# Nanobody replacements against biphenyl 2,3-dioxygenase

The target is a bacterial protein annotated as biphenyl 2,3-dioxygenase.

Target sequence: MSEFIKVATLDEIPLNARKLIEVEGFEIALFNLDGEIYAIENICTHDGGPLGEGTIVNGHEVECPRHGARFDIRTGAALCLPAFEPTNSYAVRVEGQDVLMESPV

Starting nanobody, numbered sequentially along the chain: QVQLQESGGGLVQPGGSLRLSCAASGTPIDGNALGWYRQAPGKERELVASIIGYDRIKYAESVEGRFTISRDNVKNTLYLQMNSLKPEDTAMYYCRDRIKRSWGQGTQVTVSS

The two are predicted to dock like this:
Amino acid sequence: MSEFIKVATLDEIPLNARKLIEVEGFEIALFNLDGEIYAIENICTHDGGPLGEGTIVNGHEVECPRHGARFDIRTGAALCLPAFEPTNSYAVRVEGQDVLMESPV
Amino acid sequence: QVQLQESGGGLVQPGGSLRLSCAASGTPIDGNALGWYRQAPGKERELVASIIGYDRIKYAESVEGRFTISRDNVKNTLYLQMNSLKPEDTAMYYCRDRIKRSWGQGTQVTVSS
Repeated sequence: MSEFIKVATLDEIPLNARKLIEVEGFEIALFNLDGEIYAIENICTHDGGPLGEGTIVNGHEVECPRHGARFDIRTGAALCLPAFEPTNSYAVRVEGQDVLMESPV
Repeated sequence: QVQLQESGGGLVQPGGSLRLSCAASGTPIDGNALGWYRQAPGKERELVASIIGYDRIKYAESVEGRFTISRDNVKNTLYLQMNSLKPEDTAMYYCRDRIKRSWGQGTQVTVSS
């Protein structure tokens, strides 16, 4: 069974901020969107670009810095070419000040 | 459907070398996000090496300088060259497609005198 692991504290990800972390060798981008924490893998499915470093657009989308593919931060879904496959997203829950994420392994 | 098939494991003495192969089908190796992981008895699965695209390569600290990840885009195969093997490298080694979250079945590496 997948386990949740602590990956951050809530104050490390203030409103509308992001935090890049490494979990079990996976690079993950954590986003605080209007008080809700989301986690997607730092991988653009087009070419492996560093998706988590992209620009947040339309409130909940991130644009890959290499070729402009946009992904829904909440689900990992690819929203436009050149990407068509989703990037991985991971369940997040907050317990007190702890941000917990499902293990990516 | 993605299939990953590891091979090249075996029994080797300390200081020896092995080359693991991961033949992939249903997913391209070229430009993909791939990794080698290992799991020893009683331990959690851990990253050994990853390659993301062409320029994002990482190694676990415990294997850096001894292991090399590479790929052959023509054969659609990922490799792990393991040199200067130690008993603590004993584990089941797995190939993973990190985008599709696919695992191979694993190949056993045993380092003992």

All structures and outcomes here come from computation, and none from measurement.

## 1. I52->R

After I52->R in the binder's CDR2, the predicted affinity for the target is lower. Neither the starting design nor this mutant settles into a reliable pose, so contacts cannot explain the drop. The starting design remains the incumbent.

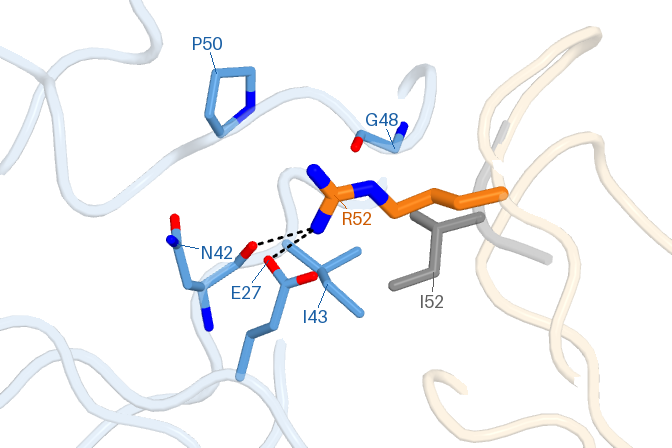
I52->R near target E27, I43 and G48, with the old side chain in gray, the new one in orange and target residues in blue. These views use one predicted model apiece and draw its polar contacts as dashes; the text goes by what most predictions agree on, which may be fewer bonds.

## 2. R98->S

R98->S, in the binder's CDR3, leaves predicted binding about as it is. The placement on the target is uncertain with either residue, so trading a long, positive side chain for a small polar one does not seem enough to anchor the binder. The incumbent stays.

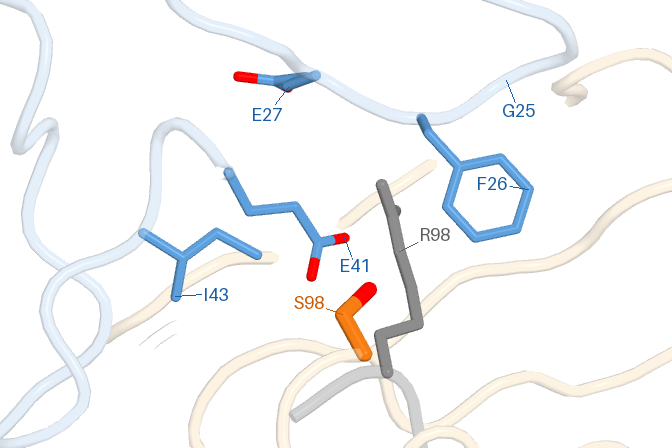
R98->S beside target F26, E41 and I43.

## 3. R98->Y

The R98->Y mutant is predicted to bind tighter than the incumbent. A defined pose now emerges, in which binder Y98 packs against target F26 and I43 and forms a backbone hydrogen bond with target N88. An aromatic ring plausibly covers this hydrophobic patch better than either arginine or serine can. This mutant becomes the incumbent, and Y98 is carried forward.

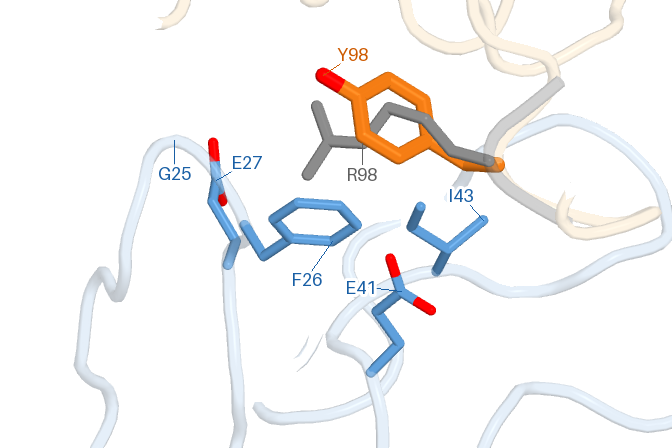
R98->Y beside target F26, E41 and I43.

## 4. D55->R

With D55->R in CDR2, the binder is expected to fall far short of the incumbent. Binder D55 forms a salt bridge with target R66, whereas the mutant has no dependable pose. Reversing the charge removes that pairing and probably sets like charges against each other. D55 is retained.

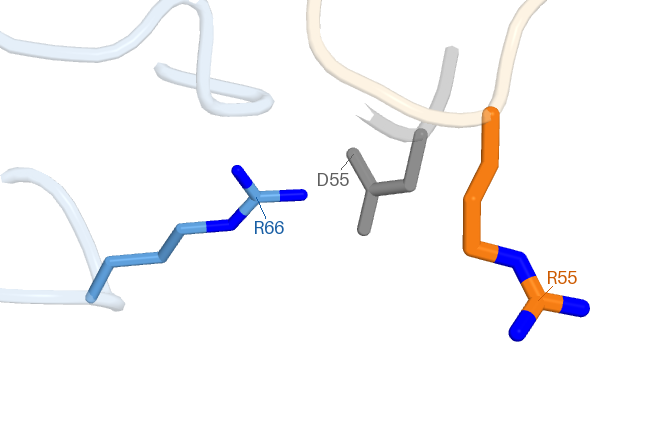
D55->R opposite target R66.

## 5. R56->G

The computed effect of R56->G, also in CDR2, is strongly unfavorable. Binder R56 forms a salt bridge with target E27, hydrogen-bonds to the backbone of target N42, G48 and G49, and lies against target P50. Glycine has no side chain to do this work, and the pose becomes uncertain. The arginine appears to tie a target strand and its neighboring loops to the binder, and it stays.

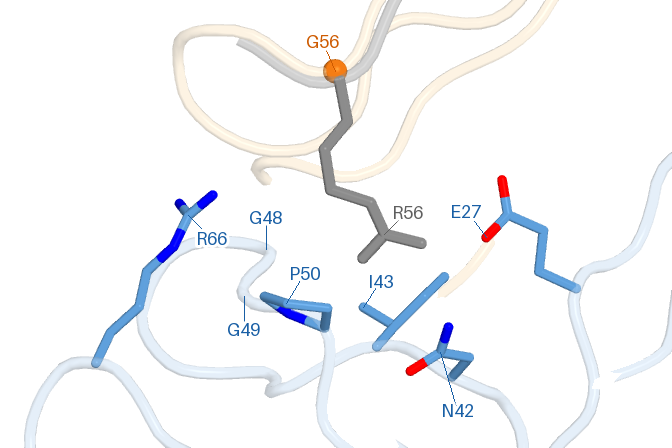
R56->G, laid onto the earlier design's pose, among target E27, N42, G48, G49 and P50.

## 6. K58->N

After K58->N in CDR2, the modelled affinity is lower. Binder K58 makes salt bridges with E22 and E27, both on target strands, while the mutant cannot be placed with confidence. Asparagine is shorter and neutral, so it likely offers neither the reach nor the charge that these glutamates favor. The incumbent is unchanged.

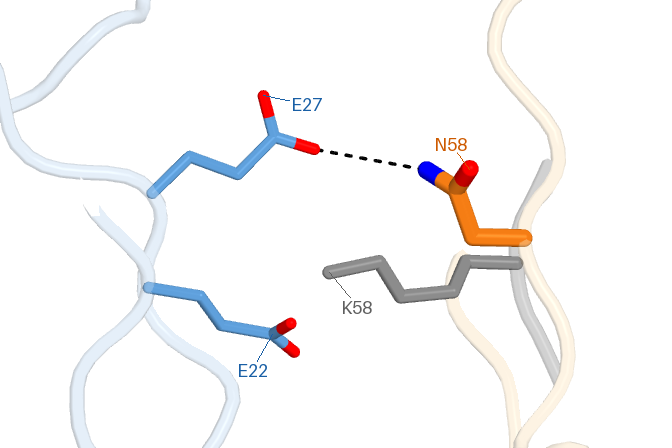
K58->N facing target E22 and E27.

## 7. G53->E

G53->E in CDR2 greatly weakens predicted binding. Binder G53 only grazes the target loop at D47 and G48, and the mutant loses the defined pose. Such light contact may mean that the backbones pass too closely to admit a large side chain. A negative charge beside target D47 could add to the penalty. Glycine is kept.

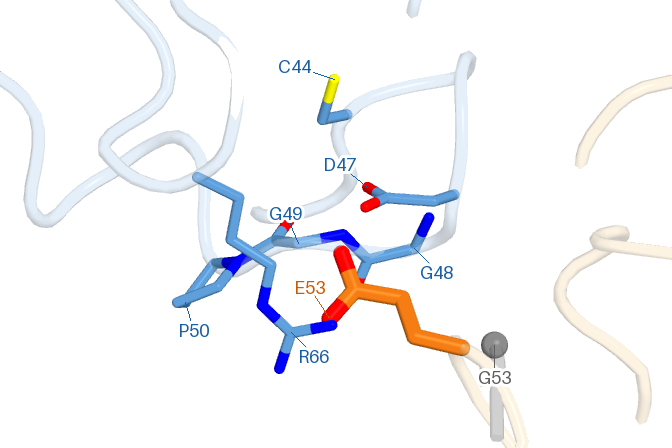
G53->E, laid onto the earlier design's pose, near target D47, G48 and R66.

## 8. I52->R with Y98 present

Made on the Y98 incumbent, the I52->R mutant is predicted to bind tighter. Binder I52 packs against target I43 and G48. R52 gives up G48 but keeps I43, lies along target E27 and forms a salt bridge with it, and hydrogen-bonds to the backbone of target G25. Arginine seems to suit this boundary, offering a hydrocarbon stem to the hydrophobic patch and a charged tip to the acid beside it.

Elsewhere in the binder, K58 loses its bridge to target E27 and I99 gains contact with target I43. R56 now packs on target G49 but comes close to the like charge of target R66. The same replacement is unfavorable in mutant 1, which suggests that it helps only once Y98 establishes the pose. The new incumbent carries R52 and Y98.

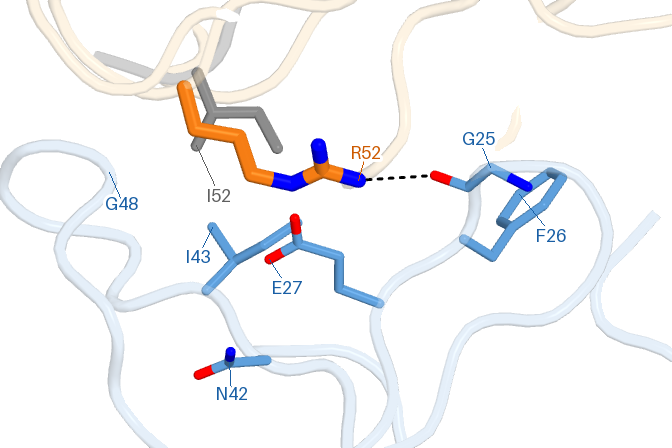
I52->R among target G25, F26, E27 and I43.

## 9. P28->T

With P28->T in CDR1, the binder is predicted to underperform the incumbent. Neither residue touches the target consistently, yet binder I99 loses its backbone hydrogen bond with target N88. Local contacts do not account for this, although proline's rigidity may help hold the binder's loops in shape. P28 is retained.

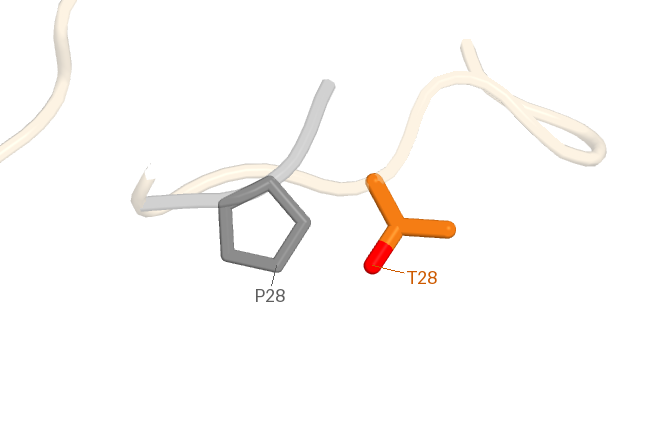
P28->T, with no target residue close enough to be drawn.

## 10. G53->Y

The modelled effect of G53->Y in CDR2 is strongly unfavorable. The light contact of binder G53 with target D47 and G48 gives way to an uncertain pose. Neutral tyrosine fares badly just as acidic glutamate does, so crowding or a need for glycine's backbone flexibility is a likelier common cause than charge. The incumbent stands.

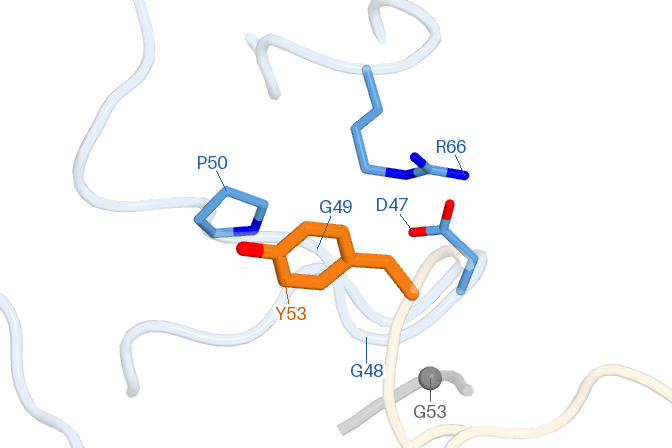
G53->Y beside target D47, G48, G49 and P50.

## 11. I99->E

After I99->E in CDR3, the predicted affinity is much lower. Binder I99 rests on target I43 and T45 and forms a backbone hydrogen bond with target N88, but the mutant has no reliable pose. Glutamate presumably loses the isoleucine's nonpolar fit, and it also brings a negative charge toward target E85. I99 stays.

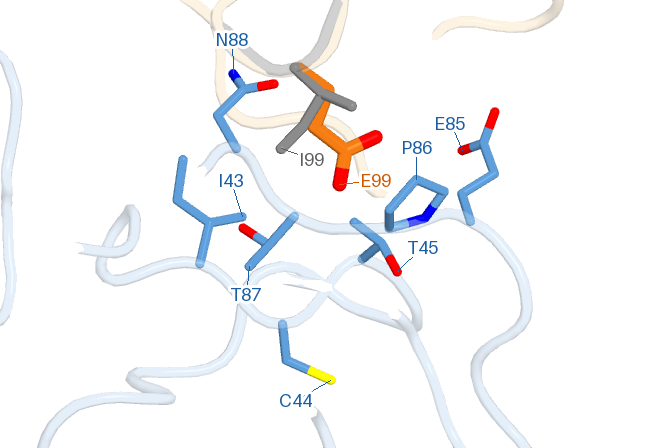
I99->E, laid onto the earlier design's pose, near target I43, T45, E85 and N88.

## 12. I99->V

I99->V in the binder sharply weakens predicted binding. Valine is hydrophobic and branched like isoleucine, and only one carbon smaller, yet the pose that holds I99 against target I43 and T45 is no longer secure. Hydrophobic character alone thus seems insufficient, and valine may leave the site underfilled. The incumbent is kept.

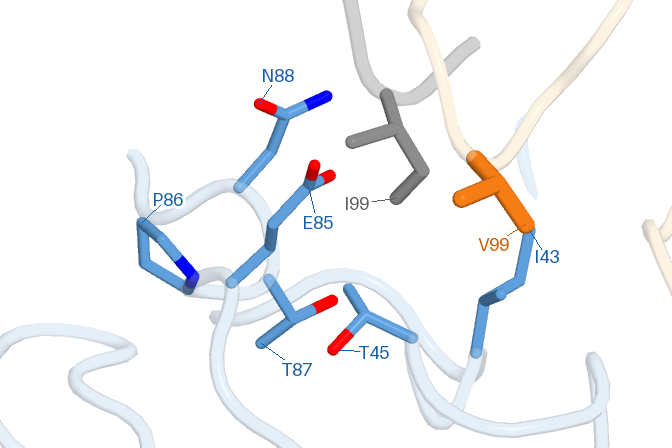
I99->V near target I43, T45 and T87.

## 13. I99->L

The I99->L mutant is predicted to bind far more weakly than the incumbent. Binder L99 preserves both the packing on target I43 and T45 and the backbone hydrogen bond with target N88, so its own contacts do not explain the result.

The differences lie elsewhere. Binder A33 parts from target I43, binder L47 from target G25, and binder R101 from target N88, while binder K58 regains its bridge to target E27. Leucine's different branching may shift how the whole binder sits. Together, the replacements at position 99 point to a need for isoleucine's particular shape, and I99 remains.

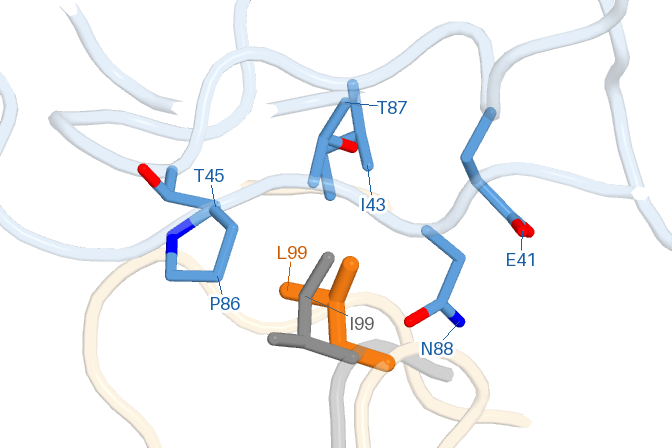
I99->L near target I43, T45 and N88.

## 14. Y98->L

With Y98->L in CDR3, the binder is expected to perform far below the incumbent. Binder Y98 covers target F26 and I43 and forms a backbone hydrogen bond with target N88. Leucine, like arginine and serine at this position, yields no well-defined pose. The patch probably favors a broad, flat ring over an aliphatic side chain, and Y98 is retained.

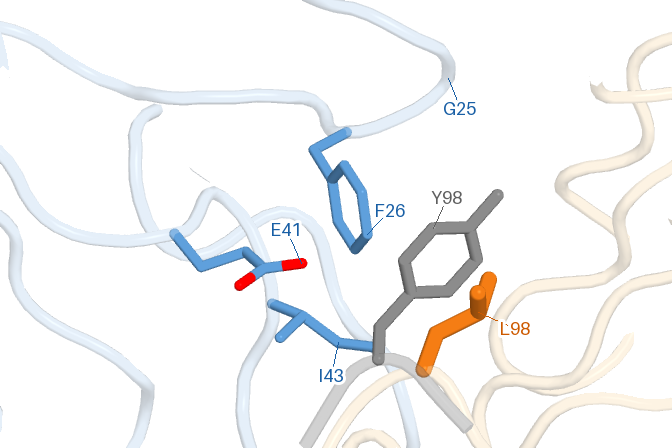
Y98->L beside target F26 and I43.

## 15. R56->K

The computed effect of R56->K in CDR2 is strongly unfavorable. Binder R56 bridges to target E27, hydrogen-bonds to the backbone of target N42, G48 and G49, and packs against target G49 and P50, despite the nearby positive charge of target R66. Lysine preserves the charge, but the pose becomes uncertain. As with glycine, the likely deficit is the guanidinium group, which donates hydrogen bonds in several directions at once. R56 stays.

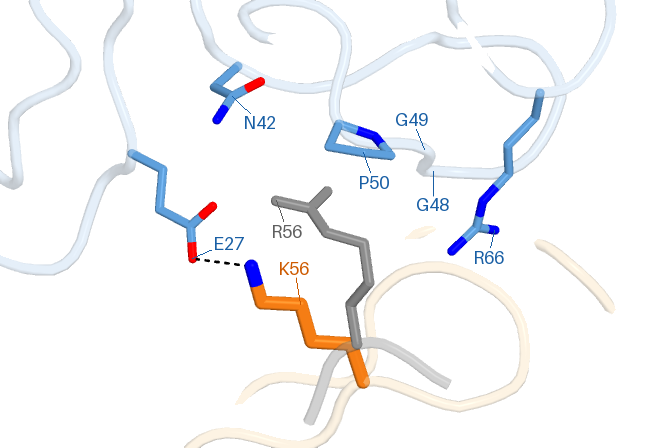
R56->K among target E27, N42, G48, P50 and R66.

## 16. A33->S

After A33->S in CDR1, the predicted affinity is much higher. Both alanine and serine pack against target I43, and the added hydroxyl shows no hydrogen bond to the target. Binder I99 gains contact with target T87, and binder R56 is no longer close to the like charge of target R66. A subtle reseating of the binder may be responsible, though these contacts only partly explain so large a gain. The new incumbent carries S33, R52 and Y98.

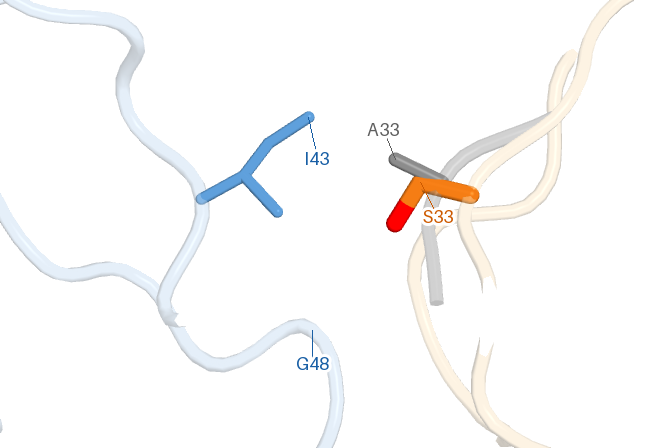
A33->S beside target I43 and G48.

## 17. S33->P

S33->P in CDR1 greatly weakens predicted binding. Binder S33 sits against target I43, whereas the proline mutant has no settled pose. Unlike alanine and serine, proline constrains the backbone and lacks an amide hydrogen, which may distort this part of the binder. S33 is kept.

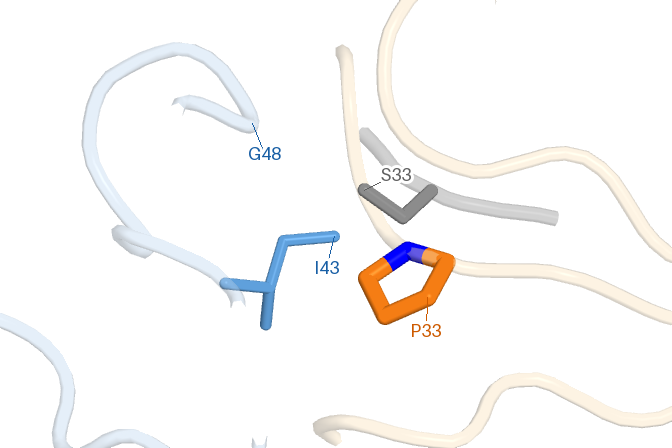
S33->P beside target I43 and G48.

## The resulting design

The best design overall is mutant 16, which combines R98->Y, I52->R and A33->S. It is predicted to bind far better than the starting nanobody, with a confidently modelled interface.

Final sequence: QVQLQESGGGLVQPGGSLRLSCAASGTPIDGNSLGWYRQAPGKERELVASIRGYDRIKYAESVEGRFTISRDNVKNTLYLQMNSLKPEDTAMYYCRDYIKRSWGQGTQVTVSS

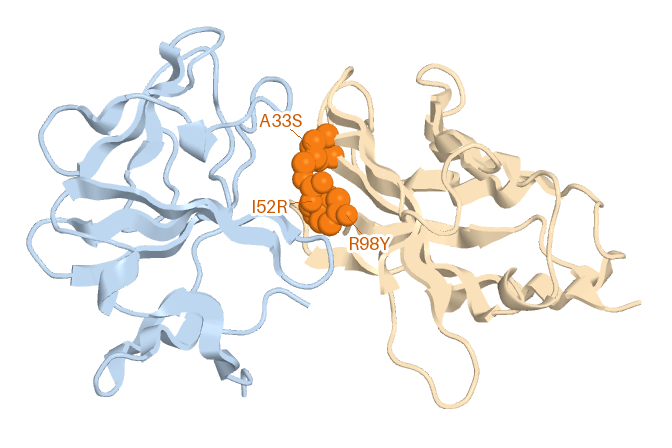
The whole final complex, with the target in pale blue, the binder in pale orange and the side chains that differ from the start as orange spheres.

## What the predictions favor for this target

The predictions favor covering the target's hydrophobic F26 and I43 with closely fitted side chains. Binder position 98 prefers tyrosine, and position 99 prefers isoleucine, which extends the packing to target T45, E85 and T87. Both form backbone hydrogen bonds with target N88. Position 33 also meets target I43 and does best with a small serine.

Around this core, the predictions favor matched charges. Binder R52 and R56 pair with target E27 and hydrogen-bond to the target backbone, although R52 helps only in the design that already has Y98. Binder K58 pairs with target E22, and binder D55 with target R66.

Other modelled contacts are untested by replacement. In the binder's framework, Y37 engages target E24 and F26, and L47 meets target G25. In its CDR3, R96 contacts target F26 and P104, K100 bridges to target E85, and R101 bridges to target E102 while packing on target N88 and Y90.

The predictions disfavor large side chains at binder position 53, a positive charge at 55, loss of the lysine at 58, proline at 33 and threonine in place of P28. Even conservative replacements warrant caution, since R56->K, I99->V and I99->L each preserve the general chemistry yet sharply reduce predicted binding.